The starting design was a 63-residue minibinder that rested its second and third helices against a largely helical face of its target, 6-carboxy-5,6,7,8-tetrahydropterin synthase. All structures and binding effects described here were computed, not measured.

Target sequence: MTYLSTKTYGHEIGLSATFRQWRALSHCRLLHGYSLSFRFEFEADTLDDKNWVVDFGGLKELKAILEDTFDHKTVVAADDPELEWFHEAARRGVADIVVLPAVGCEKFAEHVYGIASKWLLTERLSPRCRLASVEVKEHGANSAIYRGTSRAAGQRDL

Starting binder sequence: NPNTLTAEEHRAEMERLMRAARAAGDAELVQLMRYKQKDGLRRGARASARAARQMRWVLRLVQ

Folding the sequences together gives this model.
């Protein structure tokens, strides 16, 4: 028996991020931006003494982490051939860059899943409370979901 | 005082922890530590010490 509780940081928060898929043949090769939306699914097999999976009032730092990563940021893949140009743009004061291993909704979901899971450790909410998934929407039509439990260590071995 | 870090001490300790997390290949932990470094500097010496303790503890758990 598993309980799920969700928290959504919708497009109205204005996490305005710009990025490009430098390997793409389409317009996505060029810088483009979205007001990103993030949905967290928290899960637990048991509730706390207040019948919660997680206290929604205790998630302010998680929002601040999203803002620190995406809000008014140019997010650049670590292997982007133009990386030095982006660093120069930052030196000239025209961009605030964040370098991640990869970019795009799927990779943002995976990255945020990793950070938020570690954040649960710092708050001593895990292992009872776990992160089941993160969904990232670039706009109302397109989203990606990362589910971090599909490759548990035992699954790797057979 | 073990419950406080100056801004200089906090920067140095958080940079050390970020180097260790980066060496372990944990990019997500590095990003959390970067956030905690900025947040600790903003909130002051007691928050800085708490952030450093939290990050040391998490680094030990994920090794």
């Amino acid at each position: 028996m598993t309980y799920l509780s969700t928290k959504t940081y919708g497009h109205e928060i204005g996490l305005s991020a710009t990025f490009r898929q430098w390997r793409a043949l389409s317009h996505c090769r060029l810088l483009h931006g979205y007001s990103l939306s993030f949905r967290f699914e928290f899960e637990a097999d048991t509730l706390d003494d207040k019948n919660w999976v997680v206290d929604f009032g205790g998630l302010k730092e998680l929002k601040a982490i999203l803002e620190d990563t995406f809000d008014h940021k140019t997010v650049v893949a670590a292997d982007d051939p133009e990386l030095e140009w982006f660093h120069e743009a930052a030196r000239r004061g025209v961009a605030d860059i964040v370098v991640l291993p990869a970019v795009g909704c799927e990779k943002f979901a995976e990255h945020v899943y990793g950070i938020a899971s570690k954040w649960l450790l710092t708050e001593r909410l895990s292992p009872r409370c776990r992160l089941a998934s993160v969904e990232v929407k670039e706009h109302g039509a397109n989203s990606a979901i990362y589910r971090g439990t599909s490759r548990a260590a035992g699954q790797r071995d057979l | 005082n073990p419950n406080t870090l100056t801004a200089e001490e906090h920067r140095a300790e958080m940079e050390r922890l970020m180097r260790a997390a980066r060496a372990a290949g944990d990019a997500e932990l590095v990003q959390l530590m970067r956030y905690k470094q900025k947040d600790g500097l903003r909130r002051g010496a007691r928050a800085s010490a708490r952030a450093a303790r939290q990050m040391r503890w998490v680094l030990r758990l994920v090794q």

On binder helix 2, E28, L29, Q31 and L32 lay along the target stretch from H111 to K118, while Y35 covered target E61, A64, I65 and D68. Salt bridges joined binder R34 and K38 to target D68, binder K36 to target E61, and the binder loop residue D26 to target K118. Helix 3 placed Q54, M55, W57 and V58 around target L121, T122 and R124. This design served as the initial running best.

The first mutant, L29->K, was predicted to bind much more weakly. In helix 2, the leucine had rested against target K118, and with lysine in its place the binder could not be positioned reliably. A positive charge beside another lysine, together with the loss of nonpolar packing, was a plausible cause.

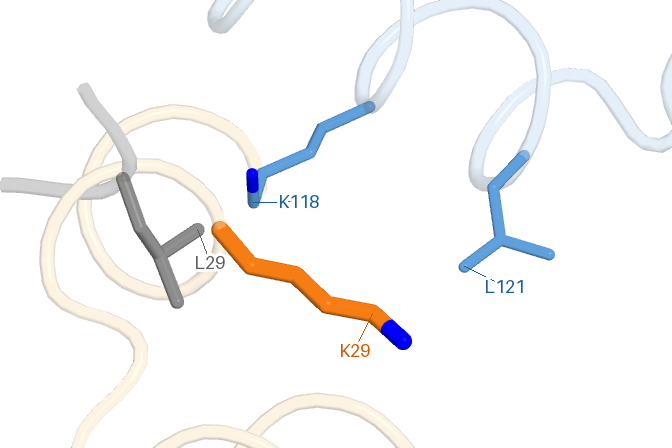
Binder replacement L29->K is shown with the old side chain in gray, the new one in orange, and target K118 and L121 in blue. These views use one predicted model apiece and draw its polar contacts as dashes; a bond that most other predictions lack is treated as absent in the text.

R34->H left predicted binding about the same. The helix 2 arginine's salt bridge with target D68 became a hydrogen bond from histidine. Other contacts shifted in both directions: binder Y35 gained a hydrogen bond to target E61, for example, while binder M55 and V58 lost their packing against target T122. The starting design was retained.

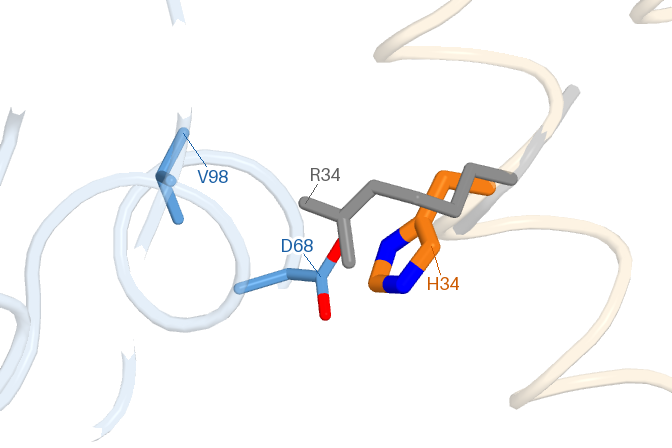
Binder replacement R34->H is shown with target D68 and V98.

W57->R was predicted to strengthen binding. The helix 3 tryptophan had lain against target L121 and R124. Arginine kept the contact with R124, despite their like charges, and formed hydrogen bonds to the backbone of target L121 and T122. Carbonyl groups near the end of a helix are often free to accept such bonds, which may explain why a long donor suited this site. Binder V58 also gained contact with target K118, and the mutant became the running best.

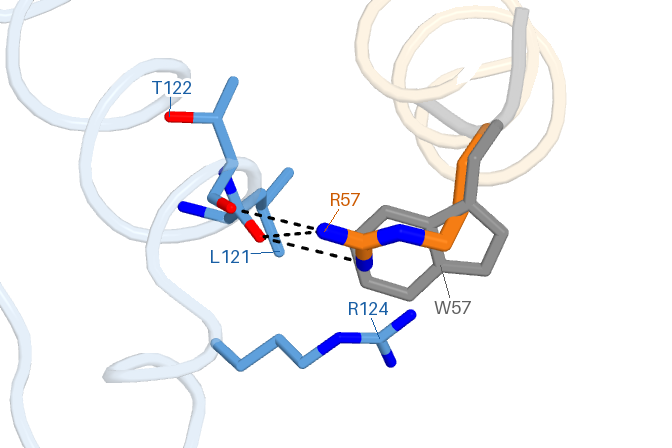
Binder replacement W57->R is shown with target L121, T122 and R124.

With Q54->E, predicted binding was essentially that of the running best. In this comparison the helix 3 glutamine only grazed target T122 and E123, and glutamate just brushed T122. So marginal a contact probably gave the added charge little influence, and the replacement was not kept.

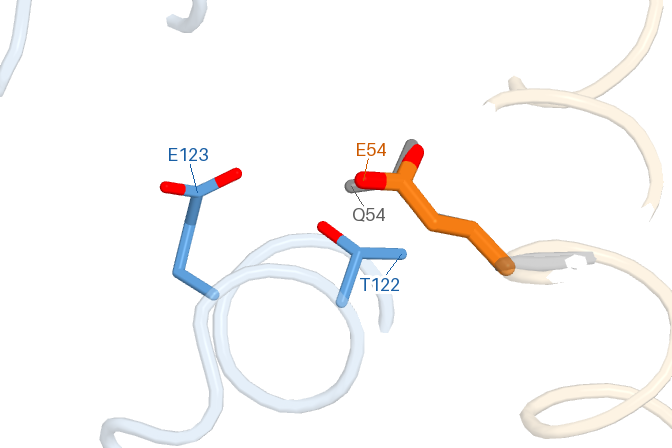
Binder replacement Q54->E is shown with target T122 and E123.

K36->M was expected to hurt binding substantially. Methionine found nonpolar contact with target T122, but this helix 2 position lost its salt bridge to target E61. A new salt bridge between binder E28 and target K118, among other shifts, apparently did not compensate. The result suggested that a long side chain without the positive charge was insufficient here, and lysine stayed.

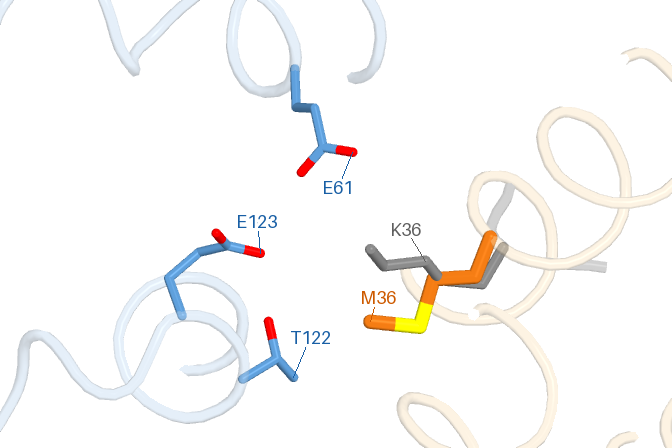
Binder replacement K36->M is shown with target E61, T122 and E123.

Predicted binding was stronger with E28->S. Near the start of helix 2, glutamate had lain against target H111, G114 and I115. Serine kept the G114 and I115 contacts and added a hydrogen bond to target K118, while binder Q31 moved from target L100 and H111 to T69 and I115. A small polar side chain may have let the helices fit together more comfortably. The running best now carried E28->S + W57->R.

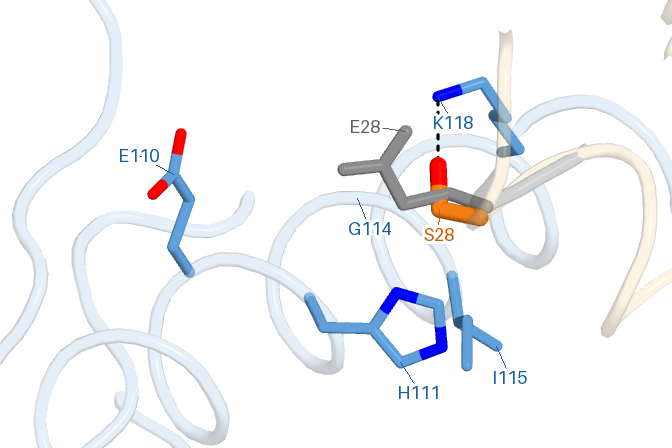
Binder replacement E28->S is shown with target E110, H111, G114, I115 and K118.

Q31->R made no appreciable difference to predicted binding. The helix 2 glutamine had hydrogen-bonded to target T69 and touched both T69 and I115. Arginine retained I115, reached target V98 and formed a salt bridge with target D68. One set of interactions seemed to have been exchanged for another of similar value, so the running best stood.

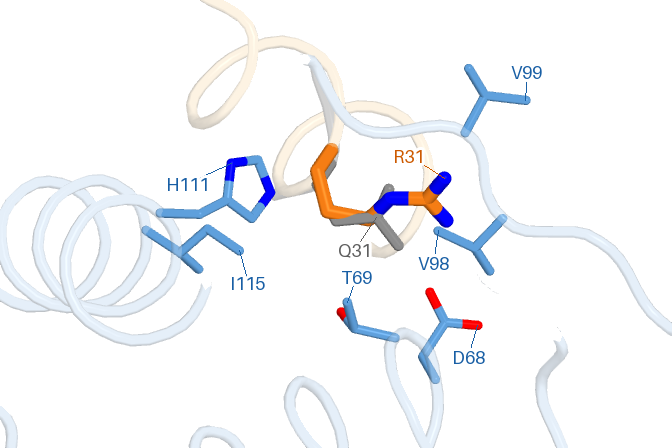
Binder replacement Q31->R is shown with target residues including D68, T69, V98 and I115.

The mutant H10->F was predicted to bind about as well as the running best. Neither side chain at this helix 1 position made a persistent contact with the target. Some contacts changed elsewhere, including loss of the hydrogen bond from binder S28 to target K118, but without a clear net effect. Histidine was retained.

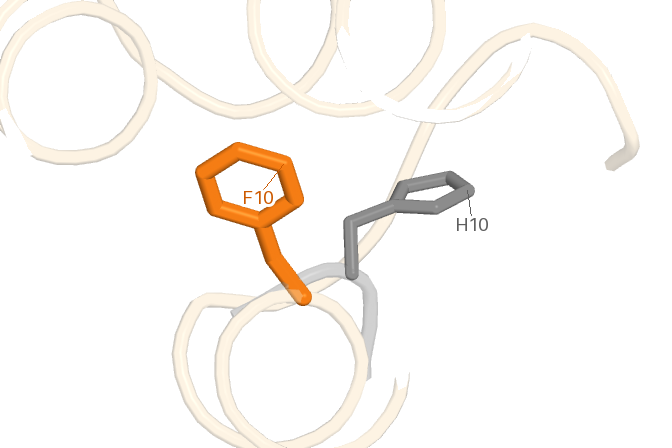
Binder replacement H10->F is shown with no target residue near enough to be drawn.

V58->D was predicted to weaken binding greatly and was discarded. From helix 3, valine had nestled against target K118, L121 and T122, whereas aspartate touched only T122. The salt bridge from binder K36 to target E61 also disappeared, as did the hydrogen bond from binder R57 to the target L121 backbone. A carboxylate is costly to remove from water, and it probably suited this largely nonpolar patch poorly, even with a lysine nearby.

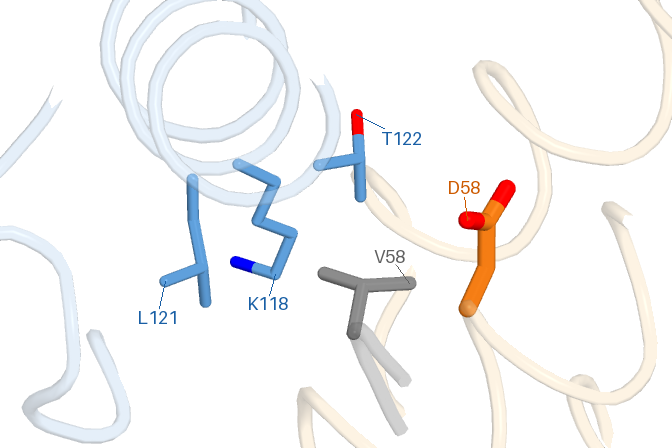
Binder replacement V58->D is shown with target K118, L121 and T122.

Predicted binding was little changed by R34->K, which was not adopted. Lysine preserved the positive charge on helix 2, yet it lost the salt bridge to target D68 and found no lasting partner. That bridge therefore appeared dispensable, perhaps because binder K38 also paired with D68.

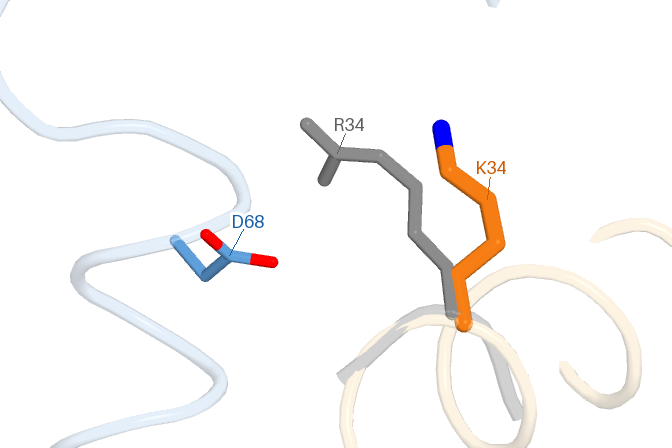
Binder replacement R34->K is shown with target D68.

V62->A was expected neither to help nor to hurt. At the end of helix 3, both valine and alanine made contact with target K118. The additional bulk of valine seemed to contribute little, and the running best was unchanged.

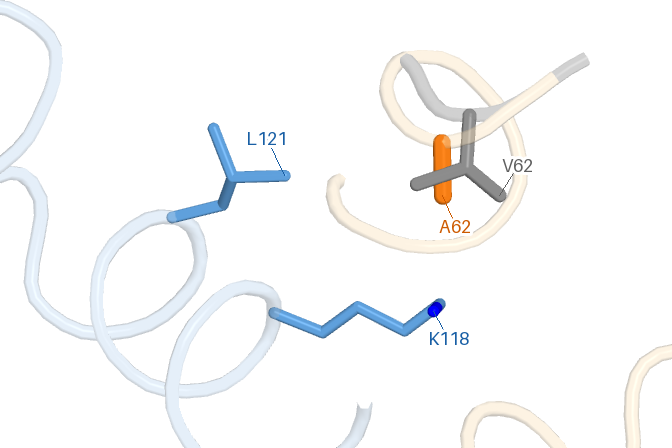
Binder replacement V62->A is shown with target K118 and L121.

For L32->K, predicted binding was far weaker. The helix 2 leucine had sat against target K118 and W119 in the middle of the interface, and the mutant yielded no dependable bound arrangement. Lysine would presumably have put a charge where the aromatic ring of W119 and the hydrocarbon portion of K118 favored a nonpolar partner. Leucine was kept.

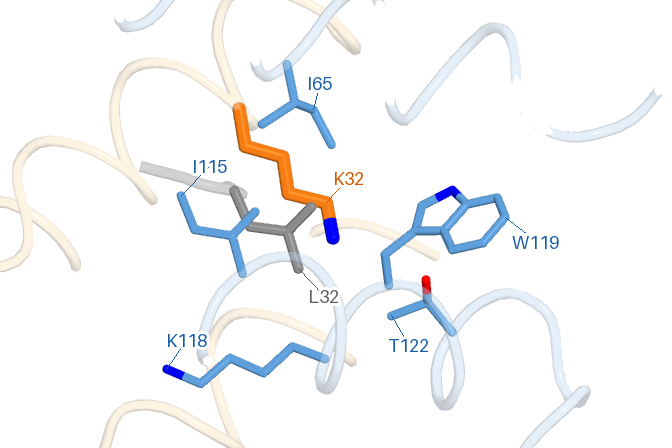
Binder replacement L32->K is shown with target I65, I115, K118, W119 and T122.

K36->H sharply weakened predicted binding and was set aside. In the running best, this helix 2 lysine formed salt bridges with target E61 and E123 and leaned on T122. Histidine, which is shorter and mostly uncharged at neutral pH, made only glancing contact with E61. Together with the methionine mutant, this suggested that the position needed both reach and positive charge.

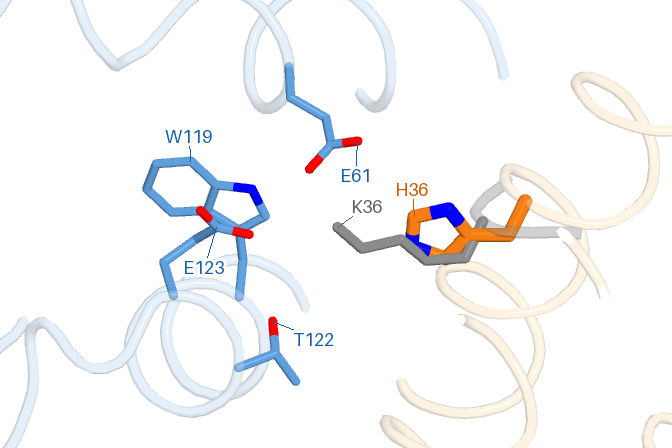
Binder replacement K36->H is shown with target E61, W119, T122 and E123.

L29->Q was expected to hurt binding and was not carried forward. Glutamine still met target K118 from helix 2, but contacts on helix 3 changed. Binder V58 lost target K118, and binder R57 traded its backbone hydrogen bond to target L121 and its contact with R124 for packing against L121. Since both lysine and neutral glutamine fared worse than leucine, charge alone was an unlikely explanation, and the nonpolar side chain may have helped seat the neighboring helix.

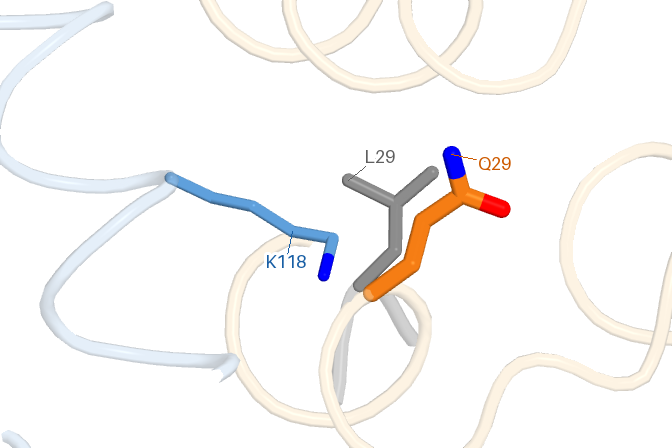
Binder replacement L29->Q is shown with target K118.

L61->I had no clear effect on predicted binding, and leucine remained. Near the end of helix 3, either isomer rested on target L121, suggesting that this hydrophobic contact was insensitive to where the side chain branched.

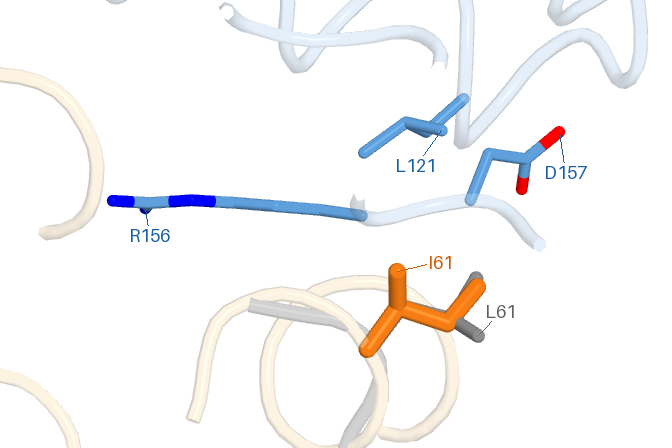
Binder replacement L61->I is shown with target L121, R156 and D157.

At the same position, L61->M also left predicted binding level with the running best. The flexible methionine took over the contact with target L121, consistent with a site that accepted several nonpolar shapes. It was not retained.

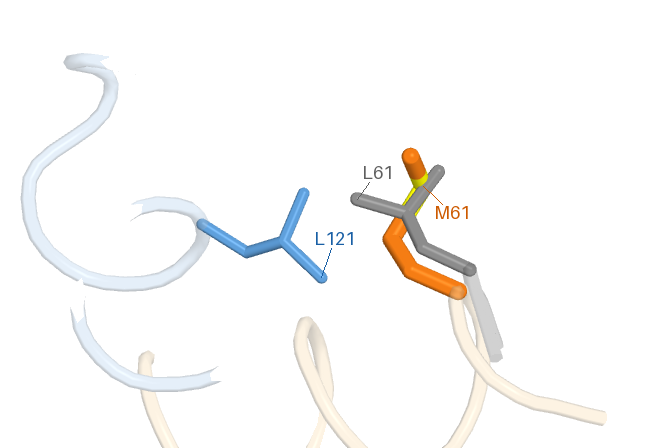
Binder replacement L61->M is shown with target L121.

R34->L was predicted to be roughly neutral for binding. Leucine removed both the charge and the salt bridge to target D68, and it made no stable target contact of its own. This reinforced the inference that this helix 2 position contributed little, although arginine stayed in the running best.

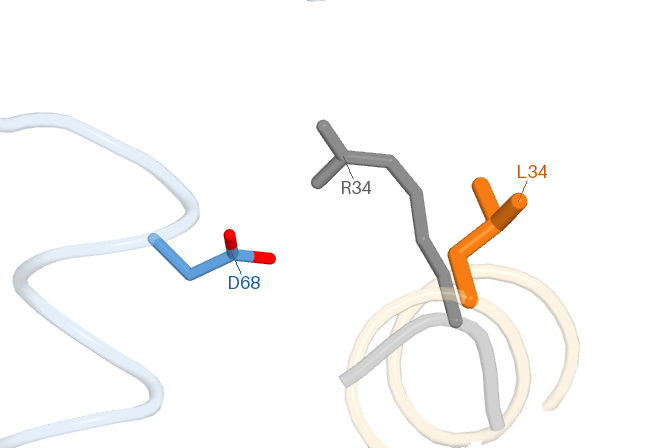
Binder replacement R34->L is shown with target D68.

R34->H, now made in the design carrying E28->S + W57->R, again produced about the same predicted binding. As before, a hydrogen bond to target D68 took the place of the salt bridge. Histidine was thus tolerated in both backgrounds, and it was again left out.

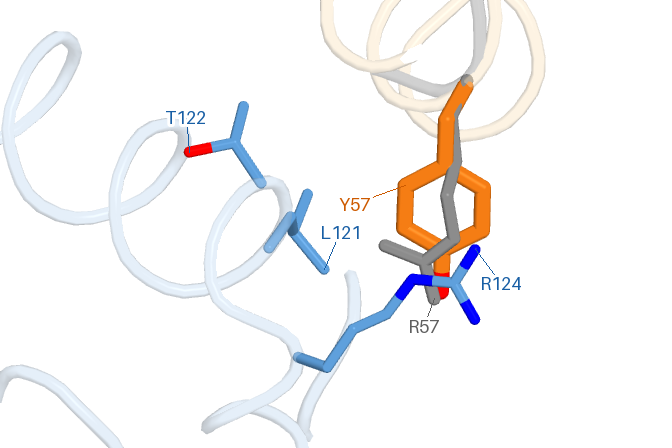
Binder replacement R57->Y is shown with target L121, T122 and R124.

That intervening mutant, R57->Y, was tried after R34->L and before the repeat of R34->H, and it left predicted binding about unchanged. Tyrosine gave up the helix 3 arginine's hydrogen bond to the target L121 backbone, but it lay against target L121 and R124 and removed the close approach of like charges. These effects may have balanced, although the contacts did not explain why tyrosine matched arginine when the similarly placed tryptophan had not. Arginine was kept, both here and at position 34 in the R34->H mutant that followed.

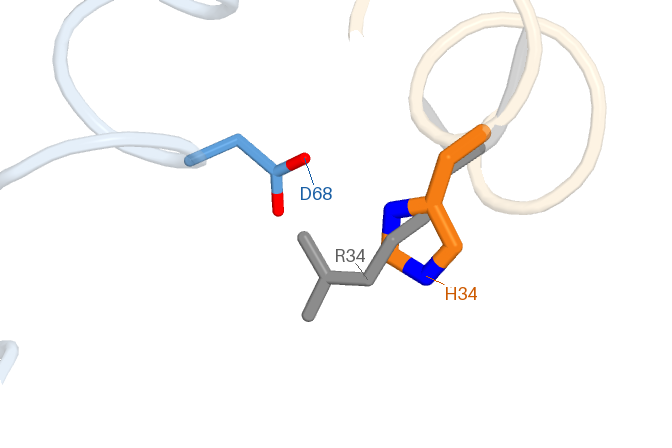
Binder replacement R34->H is shown with target D68.

The best design overall carried E28->S + W57->R. Its interface was modelled with confidence, and its predicted binding was much stronger than that of the starting design.

Final binder sequence: NPNTLTAEEHRAEMERLMRAARAAGDASLVQLMRYKQKDGLRRGARASARAARQMRRVLRLVQ

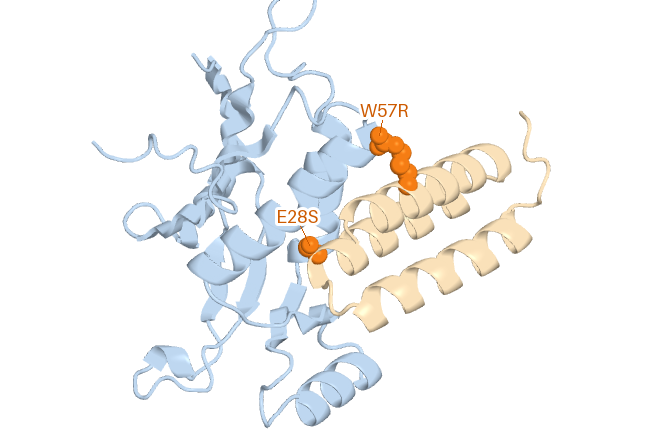
The final complex is shown with the target in pale blue, the binder in pale orange, and the side chains introduced by E28->S + W57->R as orange spheres.

For this target, the predictions favored a nonpolar center formed by binder L29, L32 and V58 against target K118, W119, L121 and T122, with a long, positively charged side chain at binder position 36 reaching target E61 and E123. They preferred a small polar serine to glutamate at binder position 28, and arginine to tryptophan at position 57, where tyrosine did about as well as arginine. Binder D26, Y35 and K38 also made modelled contacts, but their importance was not tested. Binder positions 10, 31, 34, 54, 61 and 62 tolerated the replacements tried without clear benefit. The changes the predictions disfavored were charged or polar side chains in the nonpolar center and loss of the positive charge at binder K36.